The target is a DUF7455 domain-containing protein from an uncultured Caudovirales phage: METTVEERQERKLLIADRCDRCGAQAFVLVKGVAGELYFCGHHYSKNEEALIKFSYEIIDERNFINEKSSSSPI

The starting binder is an antibody Fv: VH: EVQLQQSGPELVKPGASVKVSCKASGYISTRDSVYWVKQNHGESLEWIAYIFISDGKTFYNQKFQGKATVTLDKSSSTAFMHLNSLTSEDSAVYYCARGSYKSDFWGQGTLVTVSA VL: QAVVTQESALTTSPGETVTLTCRSSTGAVTTSNFANWVQEKPDHLFSGLIGVLGNRFPGVPARFSGSLTGDKAVLTITGAQTEDEAIYFCALYYGIPRVFGGGTKLTVL

Modelled complex:
């Protein structure tokens, strides 16, 4: 009996990493001269243009939101 | 809890260099940054530079470009700021601070006095 | 070459609500300036109060709050206490550069 191992993208953000606006799980890390800021998908998306302009690096893991919050098909 | 201990006061002559150290104790997140601030005579504050712990990336205030060099020794949890070619205008208290979205801790300051 | 302007000094009494302001020479202060606040108590005792997202840092009393009002950033102390006598600095970001205001000396009598 063999177990199939699927390739997964390595997560850089941890469950303990919380959005700096609301405390929900963070999926985006923004590195800028204001320091490192953590965002949930919602709060990152609301300010995305300004945050991109402000930062030198963004670690964006929003593609993992759907994995965690699996929902009924629409 | 993070505590920042800076090196002691420096009394030096014009043209000399100094290296200020900033040692962190307690938990150290690689996602924090260390930044440096100059305070003239207990008055205004000027941001000097950032260094990011995760990747060592640095940013300098243009005013301090060529004057200050910041580095990080991760093995000793110590950040450094080197000031070169000192003049009386560089006499100030210099602070290191460690910031993240959860905290903003400051060192006790390092007095640098440049006197002929 | 932005200049950040604060009141040089304010006087209040215990229990009063006091408002400290932070203005930018380049125009209205917005969320893109990431206004933040630092307290200096006697003997160069600095600590962060309000982070770049308007968040109060852990251990900072609930009477401190940061906001944007009109064209400026504001630090409000609701019910000032004698231990709040200190110098308060705001800082604004202009992309990469960070600029501190001149600081407000708050006296609580």
């Amino acid at each position: 009996m063999e177990t199939t191992v699927e390739e997964r993208q390595e997560r850089k953000l941890l469950i303990a990493d919380r959005c700096d606006r609301c405390g929900a799980q963070a999926f985006v890390l923004v590195k800028g001269v204001a320091g490192e800021l953590y965002f949930c998908g919602h709060h990152y998306s609301k300010n995305e243009e300004a945050l991109i302009k402000f930062s030198y690096e963004i670690i964006d893991e929003r593609n993992f939101i759907n994995e965690k919050s699996s929902s009924s098909p629409i | 809890e993070v505590q920042l201990q800076q090196s002691g006061p420096e009394l030096v002559k014009p043209g000399a260099s100094v290296k200020v150290s900033c040692k962190a104790s307690g938990y150290i997140s690689t996602r924090d940054s260390v930044y440096w601030v100059k305070q003239n005579h207990g008055e205004s504050l000027e941001w000097i530079a950032y260094i990011f712990i995760s990747d060592g990336k640095t940013f300098y205030n243009q005013k301090f470009q060529g004057k200050a060099t910041v580095t990080l020794d991760k093995s000793s949890s110590t950040a450094f700021m080197h000031l070169n070619s000192l003049t009386s205008e560089d006499s100030a208290v210099y602070y290191c601070a460690r910031g993240s979205y959860k905290s903003d801790f400051w060192g006790q300051g390092t007095l640098v006095t440049v006197s002929a | 070459q932005a200049v950040v302007t604060q009141e040089s000094a304010l006087t209040t009494s215990p229990g009063e609500t006091v408002t400290l302001t932070c203005r930018s020479s380049t125009g209205a202060v917005t969320t893109s300036n990431f206004a933040n606040w630092v307290q200096e108590k006697p003997d160069h005792l600095f600590s962060g109060l309000i982070g770049v997202l308007g968040n109060r840092f852990p251990g900072v009393p609930a009477r401190f709050s940061g906001s944007l009002t009109g064209d400026k950033a504001v630090l409000t102390i609701t019910g000032a206490q004698t231990e709040d006598e200190a110098i308060y600095f705001c800082a604004l970001y202009y992309g990469i550069p960070r600029v501190f205001g001149g600081g407000t000396k708050l006296t609580v009598l």

The site centers on the target's Gly32–Val33–Ala34–Gly35 loop, flanked by Lys31 and a strand running from Glu36 to Phe39. Around it lie Asp20 and Arg21 in another loop, a helical face bearing Ala50, Leu51, Lys53 and Phe54, and a strand carrying Tyr56 and Glu57.

Binder residues are prefixed H: (heavy chain) or L: (light chain), and target residues have no prefix. Numbering is sequential along each chain. Every structure and effect on binding here is computed, not measured. Each candidate is built on and compared with the reference, the best design so far.

## Candidate 1

H:Phe52, in CDR-H2, rests against Gly32, Gly35, Glu36 and Tyr56. Is predicted binding lower or higher with leucine in place of H:Phe52?

Higher, and this becomes the reference. Leucine trades Gly32 for Lys31 and keeps the other neighbors. H:Ser33 gains a hydrogen bond to the Val33 backbone, L:Phe34 reaches Ala50, and L:Val52 reaches Phe54. The smaller, still nonpolar side chain probably lets the target loop settle more closely.

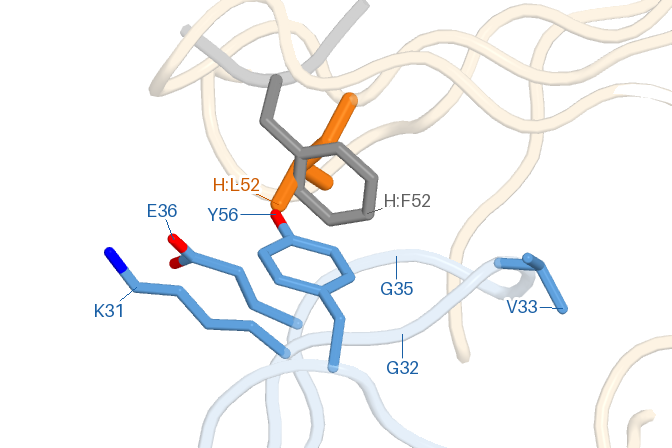
Leucine (new side chain, orange) in place of H:Phe52 (old, gray), with target residues Lys31, Gly35, Glu36 and Tyr56 in blue. Only one of the repeated predictions is pictured each time, with dashes for its possible hydrogen bonds; some don't hold up in repeat predictions, and the text doesn't count them.

## Candidate 2

H:Arg31, in CDR-H1, now forms a salt bridge with Asp20, hydrogen-bonds to the Glu36 backbone and lies against Glu36 and Tyr38. Is histidine in place of H:Arg31 worth pursuing for binding?

No, it is predicted to bind worse. Histidine still bonds to Glu36 and touches Tyr38, but the salt bridge goes, as do contacts from L:Val52 to Phe54 and L:Leu53 to Leu37. A rigid ring here may disturb the fit more widely.

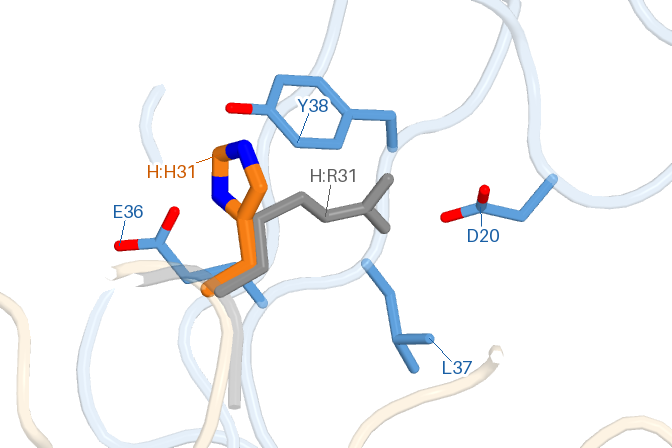
Histidine in place of H:Arg31, with Asp20, Glu36 and Tyr38.

## Candidate 3

L:Val52, in CDR-L2, touches Ala34 and Phe54. Does tyrosine in place of L:Val52 raise, lower or preserve predicted binding?

It lowers it. Tyrosine keeps those neighbors, reaches Leu37 and hydrogen-bonds to the Ala34 backbone. The added contacts do not explain the decline, though the ring may be too bulky for this spot.

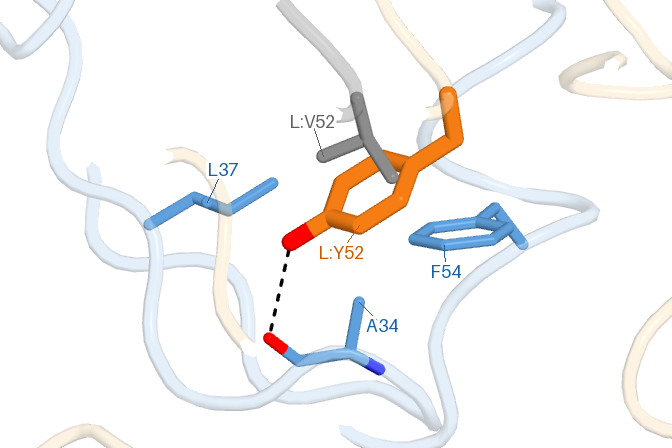
Tyrosine in place of L:Val52, with Ala34, Leu37 and Phe54.

## Candidate 4

H:Ser33, in CDR-H1, hydrogen-bonds to the Val33 backbone. Relative to the reference, does tyrosine in place of H:Ser33 give a tighter or a looser binder?

Neither; predicted affinity roughly matches, and the reference stays. Tyrosine gives up the bond and lies against Ala34 and Gly35, while Lys31 loses its contact with H:Leu52 and its salt bridge with H:Asp55. The ring's broad surface may offset these losses.

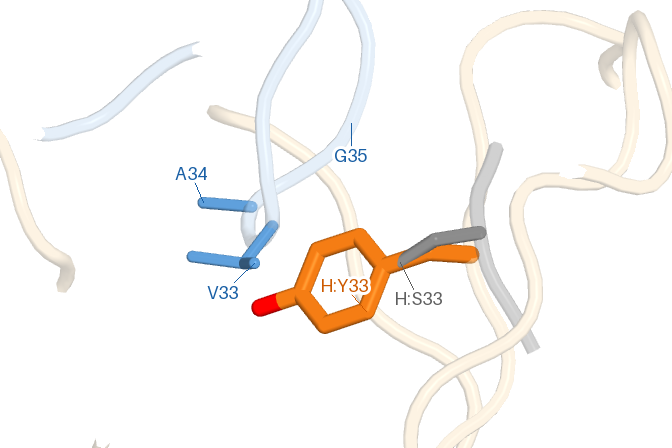
Tyrosine in place of H:Ser33, with Val33, Ala34 and Gly35.

## Candidate 5

Here alanine is in place of H:Ser33, arginine in place of L:Tyr93 and tyrosine in place of L:Arg98. The serine bonds to Val33; in CDR-L3, L:Tyr93 touches Val33 and Phe54, and L:Arg98 has no lasting contact. Will these edits let the binder engage the target more strongly?

No, less strongly in the prediction. L:Arg93 bonds to the backbone of Gly32, Val33 and Phe54, and L:Tyr98 to that of Val33. Alanine only grazes Gly35, however, and H:Tyr50 loses Val33 while L:Val52 loses Phe54. The new bonds may not repay the water they displace, but no single edit can be blamed.

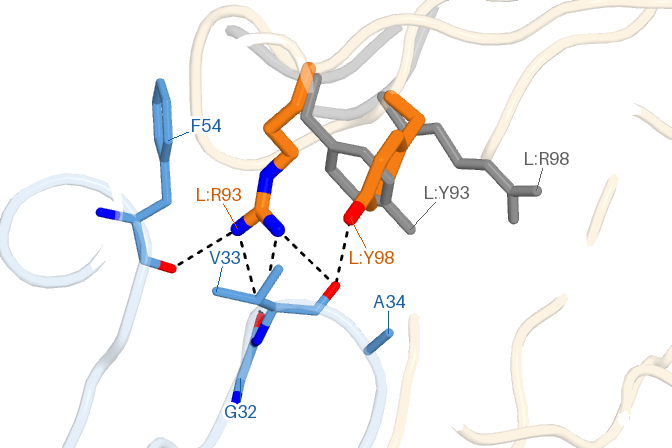
Arginine in place of L:Tyr93 and tyrosine in place of L:Arg98, with Gly32, Val33 and Phe54.

## Candidate 6

This candidate has arginine in place of H:Thr30, asparagine in place of H:Arg31 and phenylalanine in place of L:Tyr93. The old residues respectively brush Glu36, engage Asp20, Glu36 and Tyr38, and touch Val33 and Phe54. Do the edits make the binder stickier?

No, it is predicted to be far less sticky. H:Arg30 pairs with Asp17 and L:Phe93 keeps tyrosine's neighbors. H:Asn31 retains the main-chain bond to Glu36 but loses Asp20, H:Leu52 loses Lys31 and Glu36, and L:Val52 loses Phe54. A peripheral salt bridge apparently cannot make up for a loosened center.

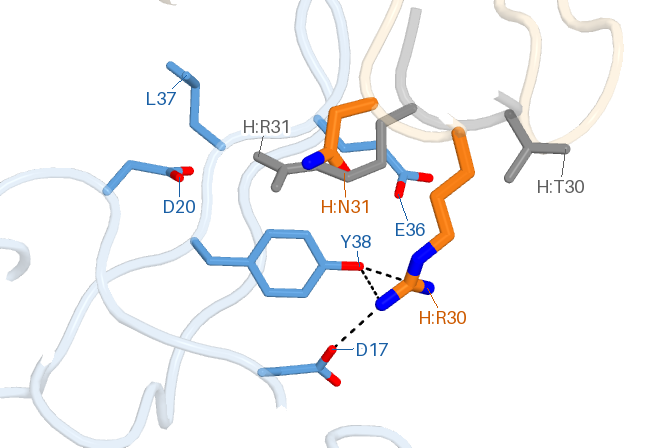
Arginine in place of H:Thr30 and asparagine in place of H:Arg31, with Asp17, Asp20, Glu36 and Tyr38.

## Candidate 7

H:Phe59 touches Val33 and Tyr56, H:Gly99 in CDR-H3 skims Ala34, and L:Tyr93 touches Val33 and Phe54. Is predicted binding lower or higher with histidine in place of H:Phe59, leucine in place of H:Gly99 and threonine in place of L:Tyr93?

Higher, so all three edits enter the reference. Histidine keeps Tyr56 and threonine keeps Phe54, but both release Val33, which leucine now covers along with Ala34. H:Tyr50 gains a bond to the Val33 backbone and H:Lys57 a salt bridge with Glu57, although L:Val52 loses Phe54. Shifting bulk from one side of Val33 to another may seat the loop better; the credit belongs to the combination.

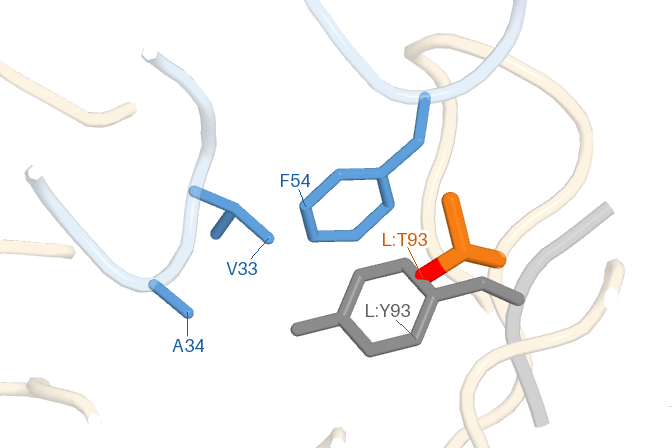
Threonine in place of L:Tyr93, with Val33, Ala34 and Phe54.

## Candidate 8

H:Leu52 touches Lys31, Gly35, Glu36 and Tyr56, while L:Ser32 grazes Ala50 and L:Ile96 skims Lys53 through Tyr56. Is a candidate with phenylalanine in place of H:Leu52, asparagine in place of L:Ser32 and asparagine in place of L:Ile96 worth pursuing?

No, it is predicted to bind far worse. Phenylalanine adds Gly32, L:Asn32 settles against Ala50 and H:Tyr50 bonds to Gly35, but L:Asn96 holds nothing. The bonds from H:Arg31 to the Glu36 main chain and H:Ser33 to Val33 are lost. This fits the earlier suggestion that the ring crowds the loop, though the asparagines may contribute.

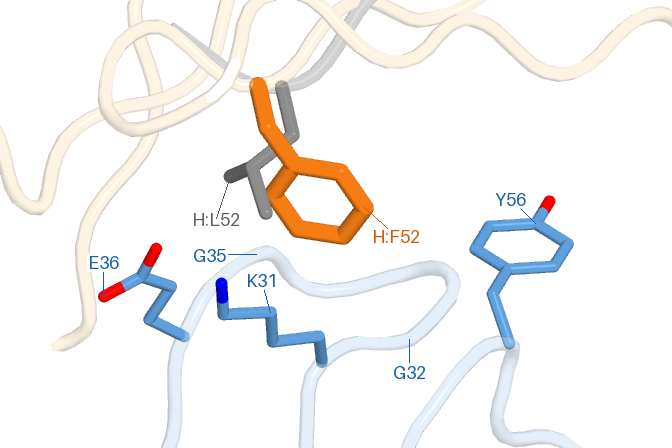
Phenylalanine in place of H:Leu52, with Lys31, Gly32, Gly35, Glu36 and Tyr56.

## Candidate 9

H:Ser33 and H:Tyr50 both bond to the Val33 backbone in the reference. Does leucine in place of H:Ser33 raise, lower or preserve predicted binding?

It lowers it. Leucine touches Val33, Ala34 and Gly35, but both bonds vanish, probably leaving polar backbone covered without a partner. Size alone is a poor explanation, since tyrosine was tolerated in the earlier reference, which had no such H:Tyr50 bond to lose.

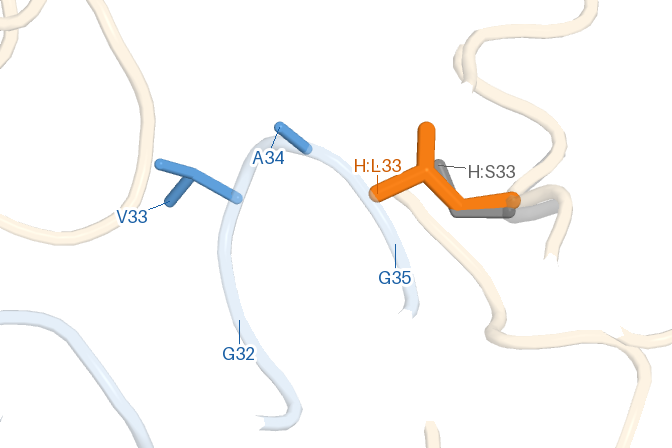
Leucine in place of H:Ser33, with Val33, Ala34 and Gly35.

## Candidate 10

H:Ser33 bonds to Val33, L:Val52 touches Ala34 and L:Thr93 touches Phe54. With alanine in place of H:Ser33, glutamate in place of L:Val52 and aspartate in place of L:Thr93, is the binder tighter or looser?

Far looser, by prediction. Alanine cannot make serine's bond, glutamate hardly reaches Ala34, and aspartate sits against Phe54. L:Ser32 gains contact with Ala50. Unpaired charges beside nonpolar residues are a plausible cost, though the edits cannot be separated.

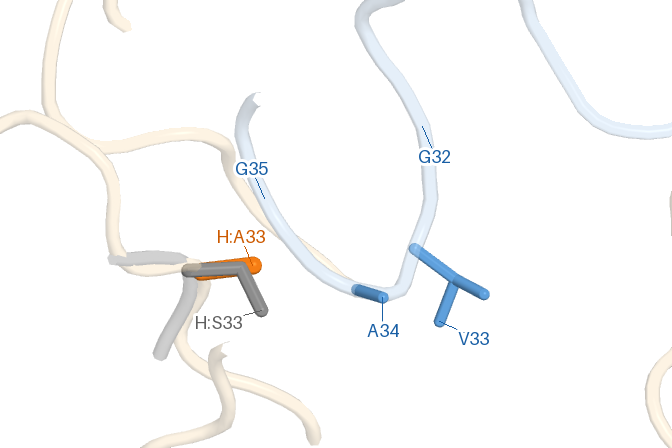
Alanine in place of H:Ser33, with Gly32, Val33 and Gly35.

## Candidate 11

L:Gly95, in CDR-L3, just brushes Lys53 and Phe54. Will serine in place of L:Gly95 let the binder engage the target more strongly?

No, about as strongly in the prediction, so the edit is not kept. Serine makes no lasting contact, while L:Pro97 comes against Val33. This position seems too peripheral to matter much.

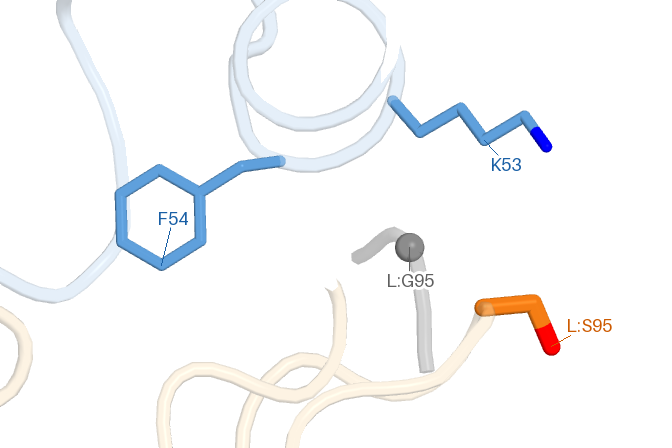
Serine in place of L:Gly95, with Lys53 and Phe54.

## Candidate 12

H:Arg31 engages Asp20, Glu36 and Tyr38, H:Ser100 grazes Ala34, and L:Ile96 skims Lys53 through Tyr56. Do tyrosine in place of H:Arg31, tyrosine in place of H:Ser100 and aspartate in place of L:Ile96 make the binder stickier?

No, the computed binding is far weaker. H:Tyr31 keeps the main-chain bond to Glu36 but loses Asp20 and Tyr38. H:Tyr100 only brushes Asp20, Ala34 and Glu36, and aspartate finds no partner. The rings seem to add bulk without fit, and removing isoleucine may also cost something.

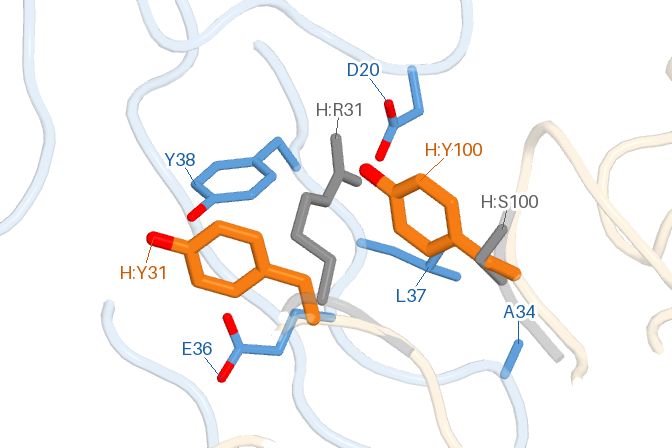
Tyrosines in place of H:Arg31 and H:Ser100, with Asp20, Ala34, Glu36 and Tyr38.

## Candidate 13

L:Gly95 still lies lightly against Lys53 and Phe54. Is predicted binding lower or higher with arginine in place of L:Gly95?

Neither; it is essentially the same, and glycine stays. Arginine merely grazes Lys53, and L:Ser32 gains contact with Ala50. Tolerance of a long side chain near a like charge suggests that this position faces solvent.

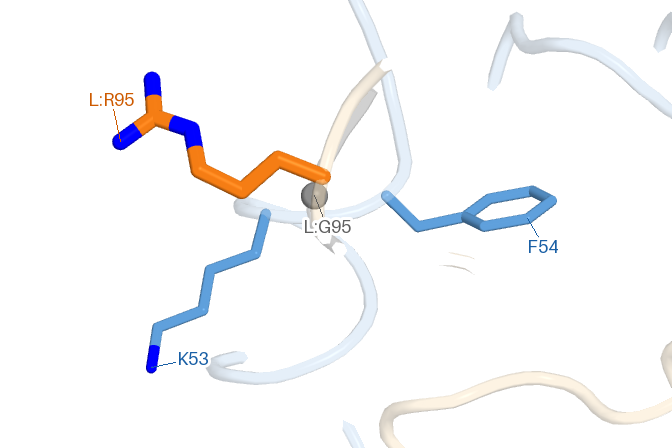
Arginine in place of L:Gly95, with Lys53 and Phe54.

## Candidate 14

H:Arg31 pairs with Asp20, bonds to Glu36 and leans on Tyr38. Is serine in place of H:Arg31 worth pursuing?

Not for binding, which is predicted to be about unchanged; arginine stays. Serine loses Asp20 and Tyr38 but keeps the main-chain bond and makes another hydrogen bond to Glu36. H:Tyr101 gains a bond to the Asp20 backbone, perhaps compensating. The salt bridge therefore looks dispensable, and its loss alone is unlikely to explain histidine's result.

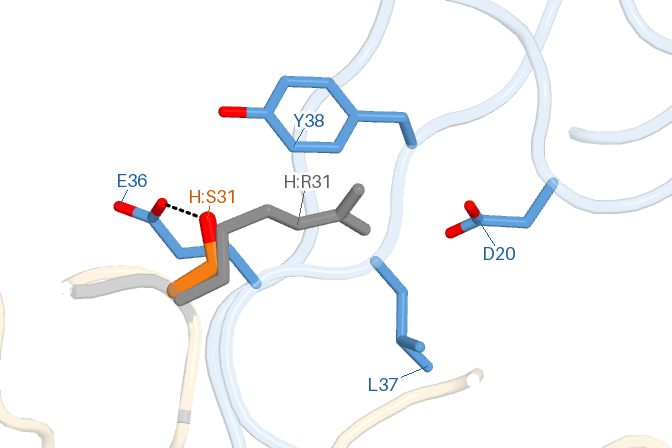
Serine in place of H:Arg31, with Asp20, Glu36 and Tyr38.

## Candidate 15

H:Ser100, in CDR-H3, has only glancing contact with Ala34. Does asparagine in place of H:Ser100 raise, lower or preserve predicted binding?

It preserves it, and the reference stands. Asparagine makes the same faint contact, so exchanging these small polar residues probably changes little that the target meets.

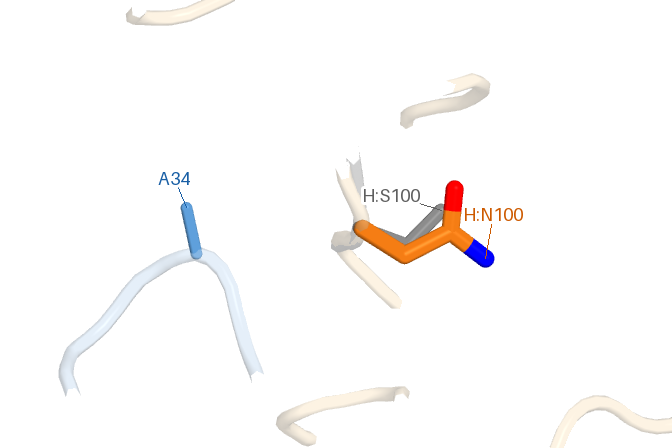
Asparagine in place of H:Ser100, with Ala34.

## Candidate 16

H:Leu99 covers Val33 and Ala34. Relative to the reference, does aspartate in place of H:Leu99 give a tighter or a looser binder?

A far looser one, in the prediction. Aspartate touches only Ala34, and H:Ser33 and H:Tyr50 both lose hold of Val33. H:Tyr50 bonds to Gly32 instead, and L:Leu53 reaches Asp20. A charge against this nonpolar loop tip is probably costly to bury and appears to unseat it.

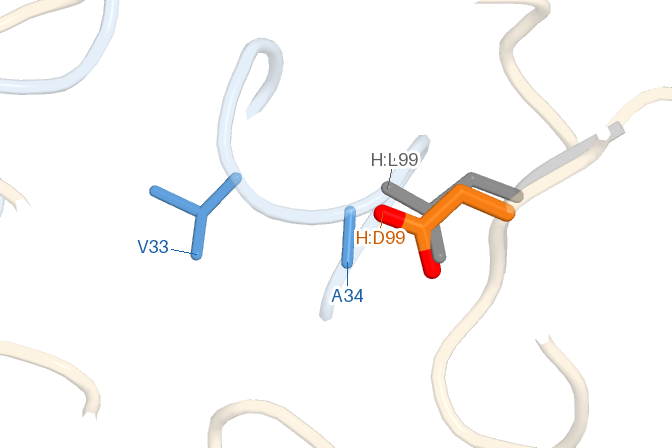
Aspartate in place of H:Leu99, with Val33 and Ala34.

## What the target wants

The best design is candidate 7, carrying H:Leu52, H:His59, H:Leu99 and L:Thr93. It is predicted to bind far better than the start, with moderate confidence in the modelled interface.

Its sequence is: VH: EVQLQQSGPELVKPGASVKVSCKASGYISTRDSVYWVKQNHGESLEWIAYILISDGKTHYNQKFQGKATVTLDKSSSTAFMHLNSLTSEDSAVYYCARLSYKSDFWGQGTLVTVSA VL: QAVVTQESALTTSPGETVTLTCRSSTGAVTTSNFANWVQEKPDHLFSGLIGVLGNRFPGVPARFSGSLTGDKAVLTITGAQTEDEAIYFCALTYGIPRVFGGGTKLTVL

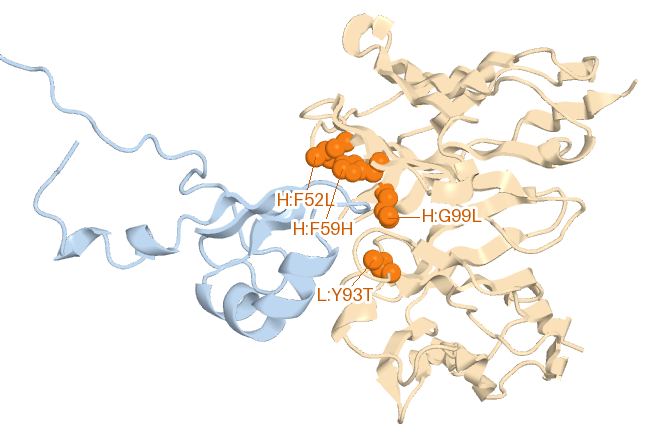
The final complex, with the target pale blue, the binder pale orange and side chains that differ from the start as orange spheres.

Above all, the predictions favor a close fit around the Gly32–Gly35 loop: nonpolar cover from H:Leu99, leucine rather than phenylalanine at H:52, and hydrogen bonds from H:Ser33 and H:Tyr50 to the Val33 backbone. H:31 holds Glu36 through its main chain and does about equally well as arginine or serine.

Around this core, H:Ser54 bonds to Glu36, H:Asp55 and H:Lys57 pair with Lys31 and Glu57, and H:His59 meets Tyr56. Uncharged L:Phe34 and L:Thr93 cover the helix, and compact L:Val52 meets Ala34. None of these is shown to be optimal. L:95 tolerates serine or arginine, and H:100 asparagine, without predicted gain.

The predictions disfavor aspartate at H:99, leucine at H:33, histidine at H:31 and tyrosine at L:52. Acids at L:52 and L:93 and polar replacements for L:Ile96 are suspect, though tested only in combinations. Extra contacts are no sure guide, especially when they come at the expense of the hold on the central loop.